The target is a DUF6894 domain-containing protein from Phenylobacterium sp., and the sequence may cover just one of its domains.

Target sequence: MSRYYFHVQNGGLLKDEEGTDLEHADAARIEAAKLLGQLVAERPEDIWLGDAFTITVKDDAGLTMFLLDLAVTTSSAAPPCRLTRR

Starting nanobody, numbered sequentially along the chain: QVQLVESGGGLAQAGGSLRLSCAASGRISRHSIMAWFRQPPGKEREFVAAGTHTLRNTYYADSVKGRFTISRDNAKNTVYLQMNSLKPEDTAVYYCAAGLVFDPYDPSEYSYWGQGTQVTVSS

Predicted structure:
Amino acid sequence: MSRYYFHVQNGGLLKDEEGTDLEHADAARIEAAKLLGQLVAERPEDIWLGDAFTITVKDDAGLTMFLLDLAVTTSSAAPPCRLTRR
Amino acid sequence: QVQLVESGGGLAQAGGSLRLSCAASGRISRHSIMAWFRQPPGKEREFVAAGTHTLRNTYYADSVKGRFTISRDNAKNTVYLQMNSLKPEDTAVYYCAAGLVFDPYDPSEYSYWGQGTQVTVSS
């Protein structure tokens, strides 16, 4: 068991001060992927407004384990985005 | 998919107490914030209180600090608002909210909302 911290950047910073106890780093990889999916599901407009989601996973010593980035690319053929933040 | 249901509203006299409950159906992410907002008659919805999954961080509007306490029972998927020393100004529809939120005070960041429960405080 180790404690991992999942910090989210999307224009602002959501610092994870609670942490999550997980058996190993592979469990932390899966948790980060699940968190990204939840962010996209709850805030689908945000990925199209130019704010990338970055999840930085740190251990209890403050060492960065992983970064998980979501990026989007829009073709020049696409109409201009008209979405707004919810 | 999360649905929120508030209960515990009603009529109280000034100086009295009420306890609101918000039961969540479905799985609330451990990264979510749960919050209480209220809408007084003829006014905009305003922030009341919020807390992280384990309540390591809690947030209160200045108008309720020291009188209201947020708590939760994670085994029952339920968050509570203990309202003590009630004032007529606390009269409002109280809403439970939840989401993956960057600013706990901003209602637009919360993805899930309950239907509301009326609290009326008479003088």

All structures and binding effects described here come from computation rather than experiment.

The first candidate combines T54G and N57A in CDR2 and is predicted to boost binding greatly. Thr54 loses its side-chain contacts with the target's Glu18, but glycine retains the backbone hydrogen bond. Ala57 rests against the target's Glu17, where asparagine formed a hydrogen bond. The binder's Leu55 and Arg56 gain backbone hydrogen bonds to Glu18, while its His53 loses one. The smaller residues may let the loop settle around this glutamate, though their separate contributions are unknown. Both mutations are kept, and this candidate becomes the reference.

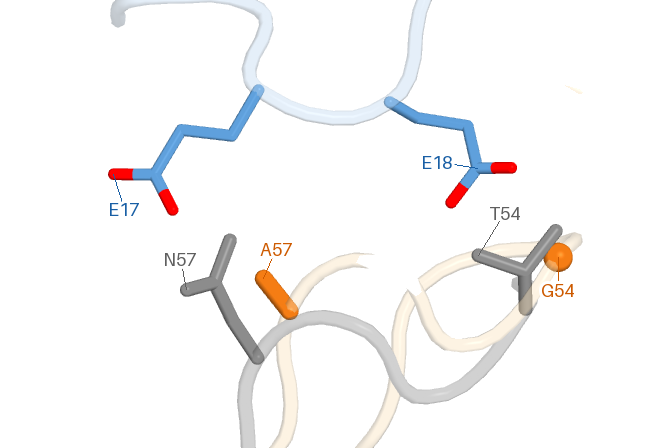
T54G and N57A beside the target's Glu17 and Glu18, with old side chains in gray, new ones in orange and target residues in blue. Throughout, dashed lines are the polar contacts of just the one model drawn; a bond that most other predictions lack is treated as absent in the text.

With L55I and R56Y, also in CDR2, predicted affinity falls sharply. Ile55 has no lasting contact with the target. Tyr56 still lies against the target's Glu18 but no longer contacts its Arg3, and both mutated positions lose their backbone hydrogen bonds to Glu18. The loop's hold on this glutamate appears disturbed, and either mutation could be responsible. The reference stands.

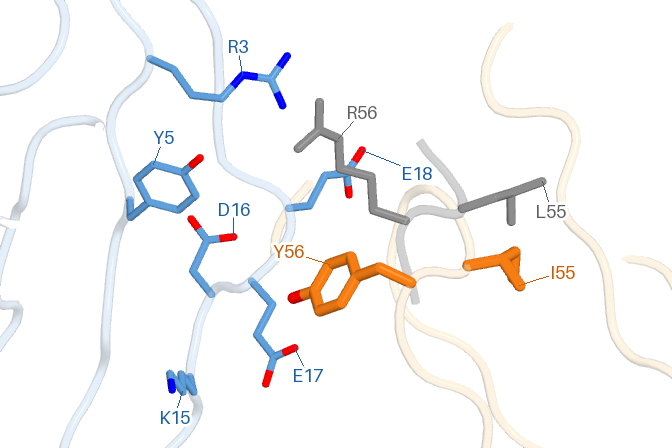
L55I and R56Y with the target's Arg3, Tyr5, Lys15, Asp16, Glu17 and Glu18.

Y112E, in CDR3, ranks far lower than the reference. Tyr112 only grazes the target's Glu42, yet replacing it leaves the complex without a reliable predicted arrangement. A carboxylate near Glu42 could be repelled, or the aromatic ring may help support the binder's own loop. Tyrosine stays.

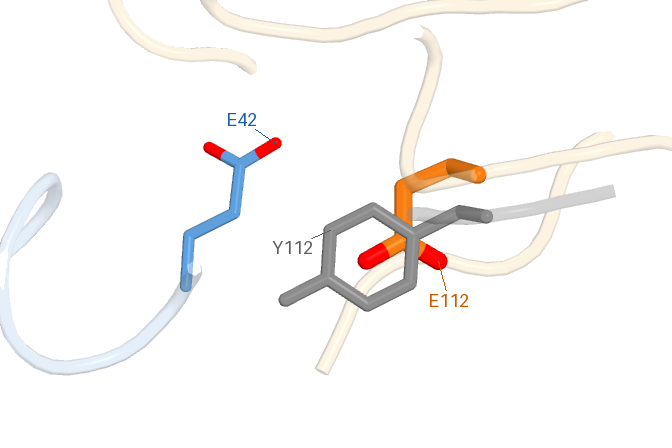
Y112E near the target's Glu42.

The CDR2 charge reversal R56E is predicted to diminish binding severely, and the binder cannot be placed with confidence. Arg56 sits close to the like-charged Arg3 of the target, but it also lies along that residue and the target's Glu18, to which its backbone hydrogen-bonds. The target's Glu17 and Glu18 make this patch acidic, so another carboxylate plausibly costs more than any attraction to Arg3 repays. The mutation is dropped.

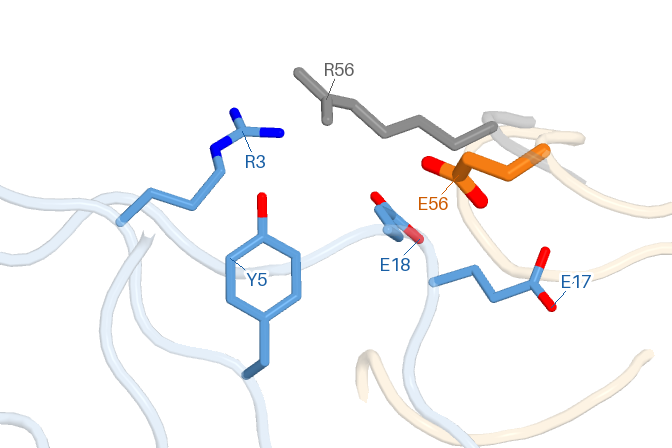
R56E among the target's Arg3, Tyr5, Glu17 and Glu18.

T52N, in the same loop, scores far below the reference. Thr52 both hydrogen-bonds to the target's Glu18 and rests against it, whereas asparagine makes no persistent target contact. The binder's His53 picks up contacts with Glu18, but its Leu55 and Arg56 lose their backbone bonds there. Threonine seems to position the glutamate and the loop together in a way the longer amide cannot, and it is retained.

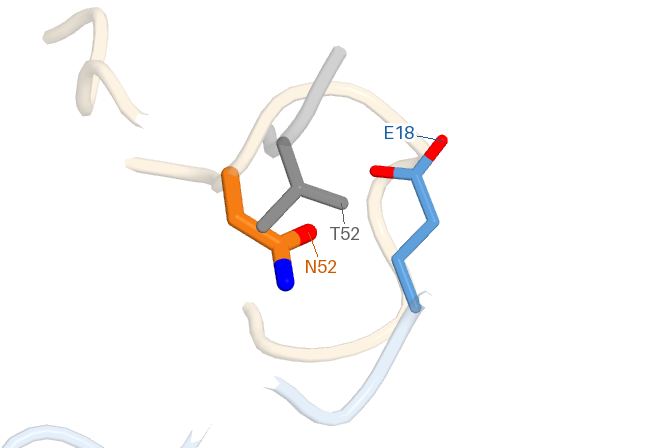
T52N beside the target's Glu18.

A candidate carrying R56I in CDR2 and S111F in CDR3 comes out far behind in the prediction. No dependable binding mode emerges, so the new contacts cannot be read. Isoleucine removes the long, charged side chain that lay against the target's Arg3 and Glu18. Phenylalanine puts a bulky ring where Ser111 hydrogen-bonded to the target's Glu42 and Arg86. Either could be costly, and neither is kept.

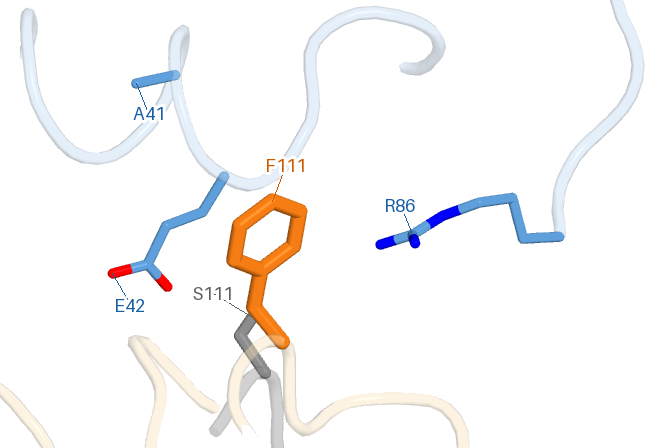
S111F with the target's Ala41, Glu42 and Arg86.

S111T leaves predicted affinity essentially unchanged. Threonine preserves the hydrogen bonds to the target's Glu42 and Arg86, although it lacks serine's close packing with Glu42. This suggests that the hydroxyl is the useful feature and that an extra methyl group is tolerated. The reference keeps serine.

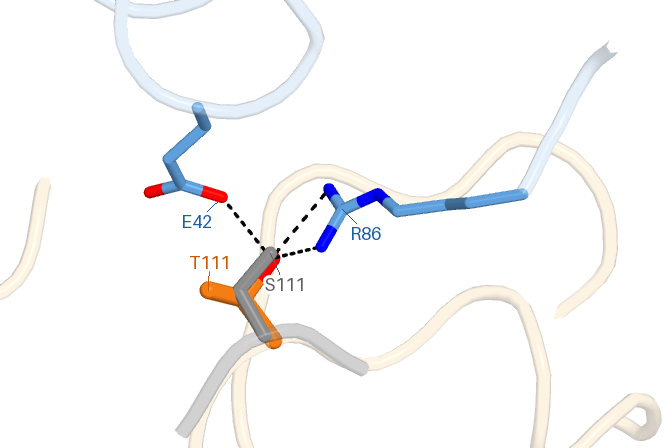
S111T with the target's Glu42 and Arg86.

G54K, in CDR2, ranks about level with the reference. Lysine maintains the backbone hydrogen bond to the target's Glu18 and adds side-chain packing there. The binder's His53 regains its backbone bond to Glu18, and its Arg56 forms a salt bridge with the target's Asp21, all without a net predicted benefit. Position 54 evidently has room for a long, flexible side chain, so smallness is not a requirement. Gly54 remains.

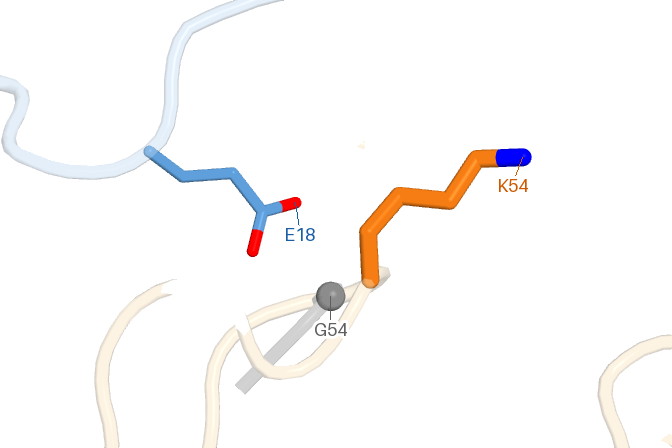
G54K beside the target's Glu18.

Pairing L55V with A57H in CDR2 lowers predicted affinity steeply. His57 hydrogen-bonds to the target's Glu17 and lies against it, but Val55 only brushes the target's Glu18, and the backbone bonds from binder positions 55 and 56 to Glu18 disappear. Valine, like the isoleucine tried earlier, branches next to the backbone and may disfavor the loop shape those bonds need. Neither substitution is tested alone, however, so the histidine could also be at fault. The pair is discarded.

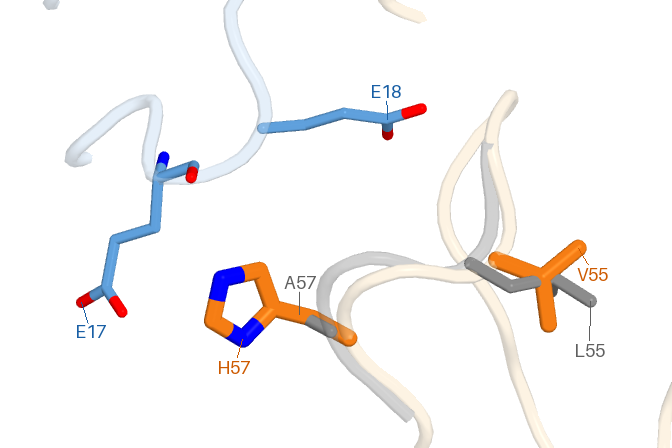
L55V and A57H with the target's Glu17 and Glu18.

The CDR3 mutation V101F scores far below the reference. Val101 makes only glancing contact with the target's Leu14 and Arg43, and phenylalanine sits more firmly against Leu14. Elsewhere in the loop, though, Leu100 loses its backbone bond to the target's Arg43, Phe102 leaves the target's Val8, and Ser111 loses its hydrogen bond to the target's Arg86. The ring probably gains its contact by displacing its neighbors, and valine stays.

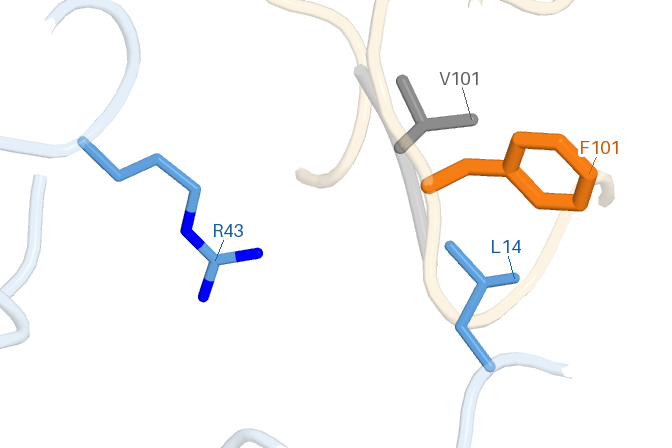
V101F near the target's Leu14 and Arg43.

S108N, also in CDR3, comes out ahead in the prediction. Serine and asparagine alike make only marginal contact with the target's Arg86, and no other contact changes, so the contacts do not explain the gain. The mutation is carried forward into a new reference.

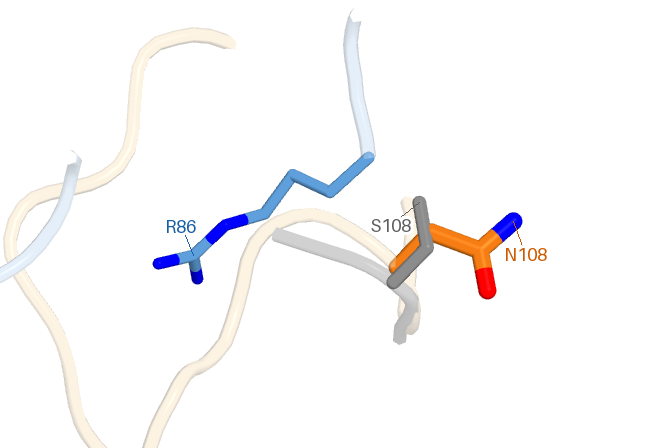
S108N near the target's Arg86.

Together, G99Y and L100D in CDR3 rank far lower, and the model finds no convincing placement for the binder. Leu100 normally nestles against Gln38, Leu39 and Glu42 of a target helix, with its backbone hydrogen-bonded to the target's Glu42 and Arg43. Aspartate would remove that nonpolar surface and bring a negative charge close to Glu42. Tyrosine adds considerable bulk at a glycine that only skims the same glutamate. Both are plausible liabilities, and the reference is unchanged.

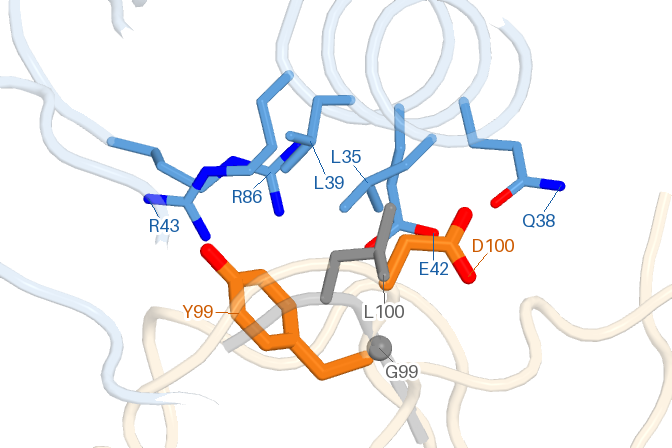
G99Y and L100D laid onto the earlier design's pose, with the target's Leu35, Gln38, Leu39, Glu42, Arg43 and Arg86.

R56L in CDR2, combined with Y112F in CDR3, is predicted to diminish binding. Leu56 keeps the backbone bond to the target's Glu18 and rests against Glu17 and Glu18, but contact with the target's Arg3 is gone, and the binder's Thr52 no longer packs with Glu18. Phe112 lies closer against the target's Glu42 than tyrosine did. The drop is milder than with the other replacements at either position, perhaps because the backbone bond and the aromatic ring survive. Its cause cannot be assigned to one mutation, and neither is adopted.

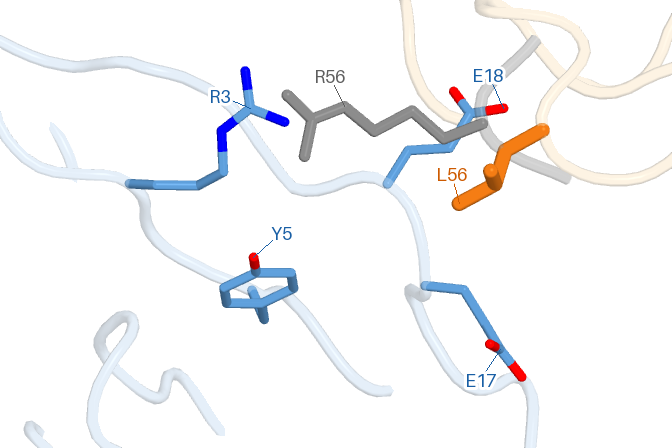
R56L among the target's Arg3, Tyr5, Glu17 and Glu18.

With Y110T and Y112R in CDR3, predicted affinity falls a long way and the binder's position becomes uncertain. Tyr110 and Tyr112 have only slight contact with the target's Arg86 and Glu42, respectively, so their rings may matter more for supporting the loop. Any attraction between the new arginine and Glu42 is not enough to rescue the pair. Both tyrosines stay.

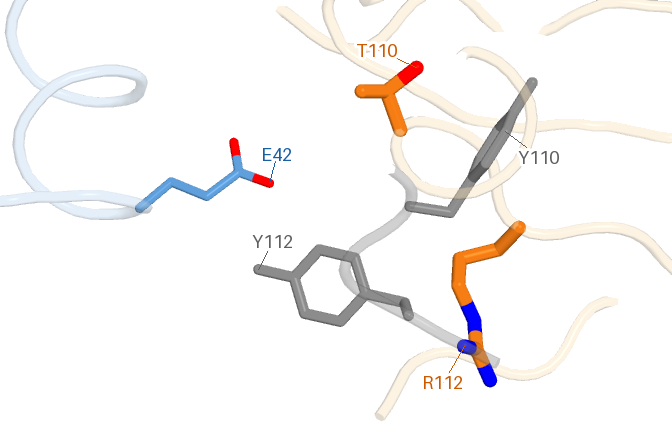
Y110T and Y112R with the target's Glu42.

F102Y, in CDR3, scores above the reference. Tyrosine keeps the ring's contacts with the target's Val8, Asn10, Leu14 and Arg43, while giving up those with Gly12 and Leu13. The binder's Tyr112 also settles against the target's Glu42. The added hydroxyl may suit this partly polar site and seat the ring differently, although no new hydrogen bond appears. Tyr102 joins the reference.

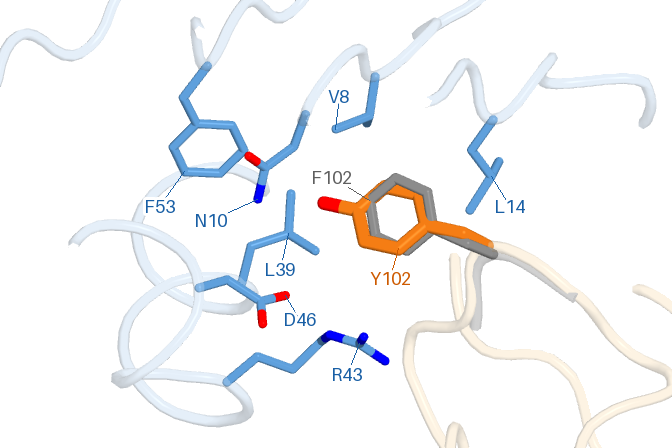
F102Y with the target's Val8, Asn10, Leu14, Leu39, Arg43, Asp46 and Phe53.

In CDR1, S29R is predicted to diminish binding greatly. Ser29 hydrogen-bonds to the target's Gln38, whereas arginine merely lies against it. A short polar side chain seems to match the distance to this helix, and the glutamine offers no negative charge to pair with arginine. Serine is retained.

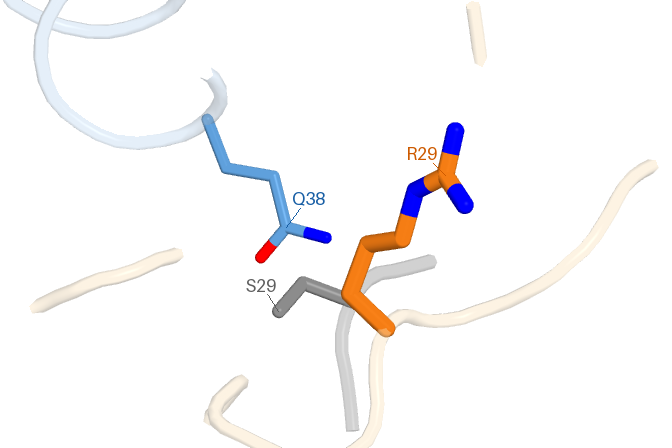
S29R beside the target's Gln38.

The CDR3 mutation Y110W comes out far behind in the prediction. Tyrosine's light contact with the target's Arg86 vanishes, and the adjacent binder residue, Glu109, loses its backbone hydrogen bond to Arg86. New contacts from the binder's Ser32 and Leu100 to the target's Gln38 and Leu35, respectively, do not compensate. An aromatic ring alone is apparently insufficient here, and tyrosine's particular shape may hold the loop in place. The mutation is dropped.

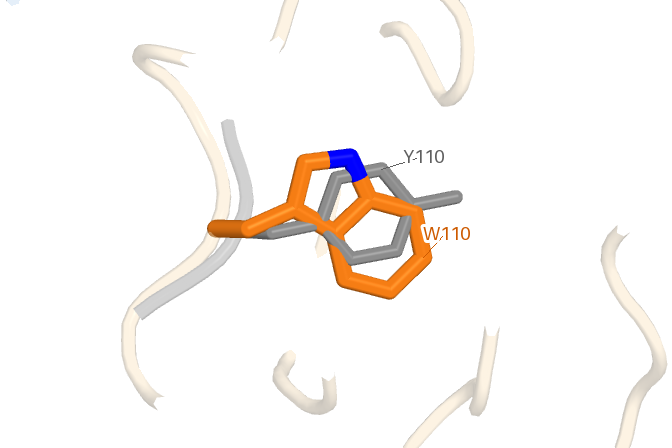
Y110W, with no target residue close enough to be drawn.

Y102H and N108L together, both in CDR3, rank far lower than the reference. The smaller, more polar histidine contacts the target's Gly12, Leu13 and Leu14, abandoning Val8, Asn10 and Arg43. The binder's Leu100 also loses its backbone bond to Arg43. Leu108 remains at the fringe of the target's Arg86, as asparagine was. The contacts point toward the shifted ring, but position 108 has already mattered without a visible contact change, so leucine may contribute. Neither is kept.

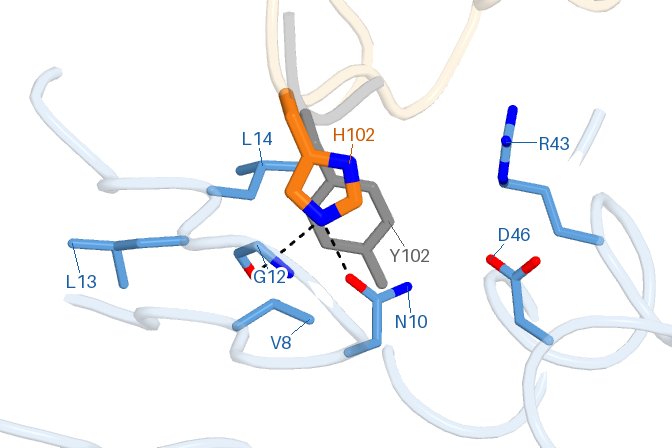
Y102H with the target's Val8, Asn10, Gly12, Leu13, Leu14, Arg43 and Asp46.

G99I, in CDR3, sends predicted affinity down sharply. Isoleucine makes no sustained target contact, and its neighbor Leu100 loses both its packing with the target's Glu42 and its backbone bonds to Glu42 and Arg43. Leu100 now reaches the target's Leu35, and the binder's Tyr112 hydrogen-bonds to Glu42, but these do not make up the loss. Glycine probably allows a close approach or a backbone shape that bulky residues prevent, which also fits the earlier candidate containing G99Y. Gly99 stays.

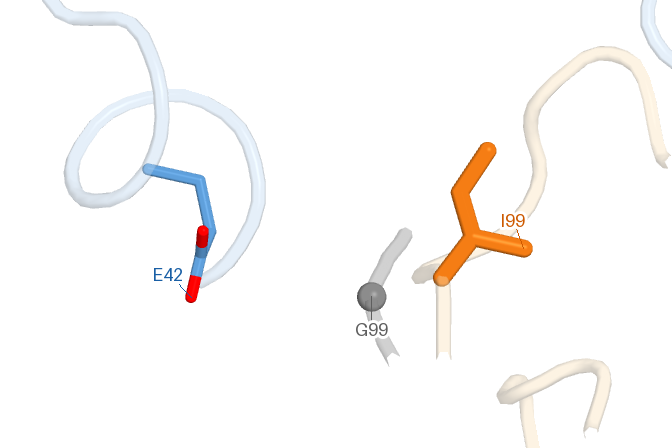
G99I near the target's Glu42.

The best design overall carries T54G, N57A, S108N and F102Y. It ranks far higher than the starting nanobody, and its interface is predicted with confidence.

Final sequence: QVQLVESGGGLAQAGGSLRLSCAASGRISRHSIMAWFRQPPGKEREFVAAGTHGLRATYYADSVKGRFTISRDNAKNTVYLQMNSLKPEDTAVYYCAAGLVYDPYDPNEYSYWGQGTQVTVSS

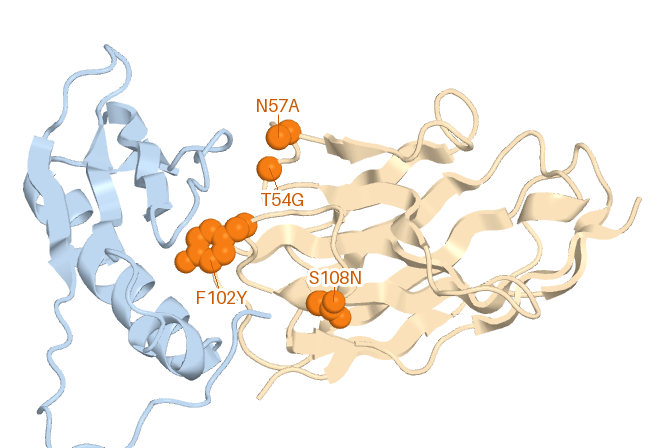
The whole final complex, with the target in pale blue, the binder in pale orange and the side chains that differ from the start as orange spheres.

Against this target, the predictions favor a CDR2 that holds the target's Glu18 through the hydroxyl of Thr52 and the backbone of positions 54 to 56. Glycine at 54 with alanine at 57 supports this arrangement, and lysine is also tolerated at 54. Leu55 is best left in place, and Arg56 is preferred despite the target's nearby Arg3. In CDR1, a small hydrogen-bonding residue at 29 suits the target's Gln38. The binder's Arg30 contacts the target's Thr20, and its His31 meets the target's Phe6, Glu31 and Leu35, though neither position is varied.

In CDR3, the predictions favor glycine at 99, nonpolar leucine at 100 and compact valine at 101, which leave the backbone able to bond with the target's Glu42 and Arg43. Position 102 suits a six-membered aromatic ring, preferably tyrosine, against the target's Val8, Asn10, Leu14 and Arg43. The binder's Glu109, also unvaried, forms a salt bridge with Arg43, and serine or threonine at 111 links the target's Glu42 and Arg86. Asparagine at 108 and tyrosines at 110 and 112 are preferred even though their direct contacts are modest.

The predictions disfavor negative charge at binder positions 56 and 112, near the target's glutamates, and extra bulk at 29, 52, 99, 101 and 110. A new side-chain contact is generally a poor trade when it costs the backbone hydrogen bonds to the target's Glu18, Glu42 or Arg43.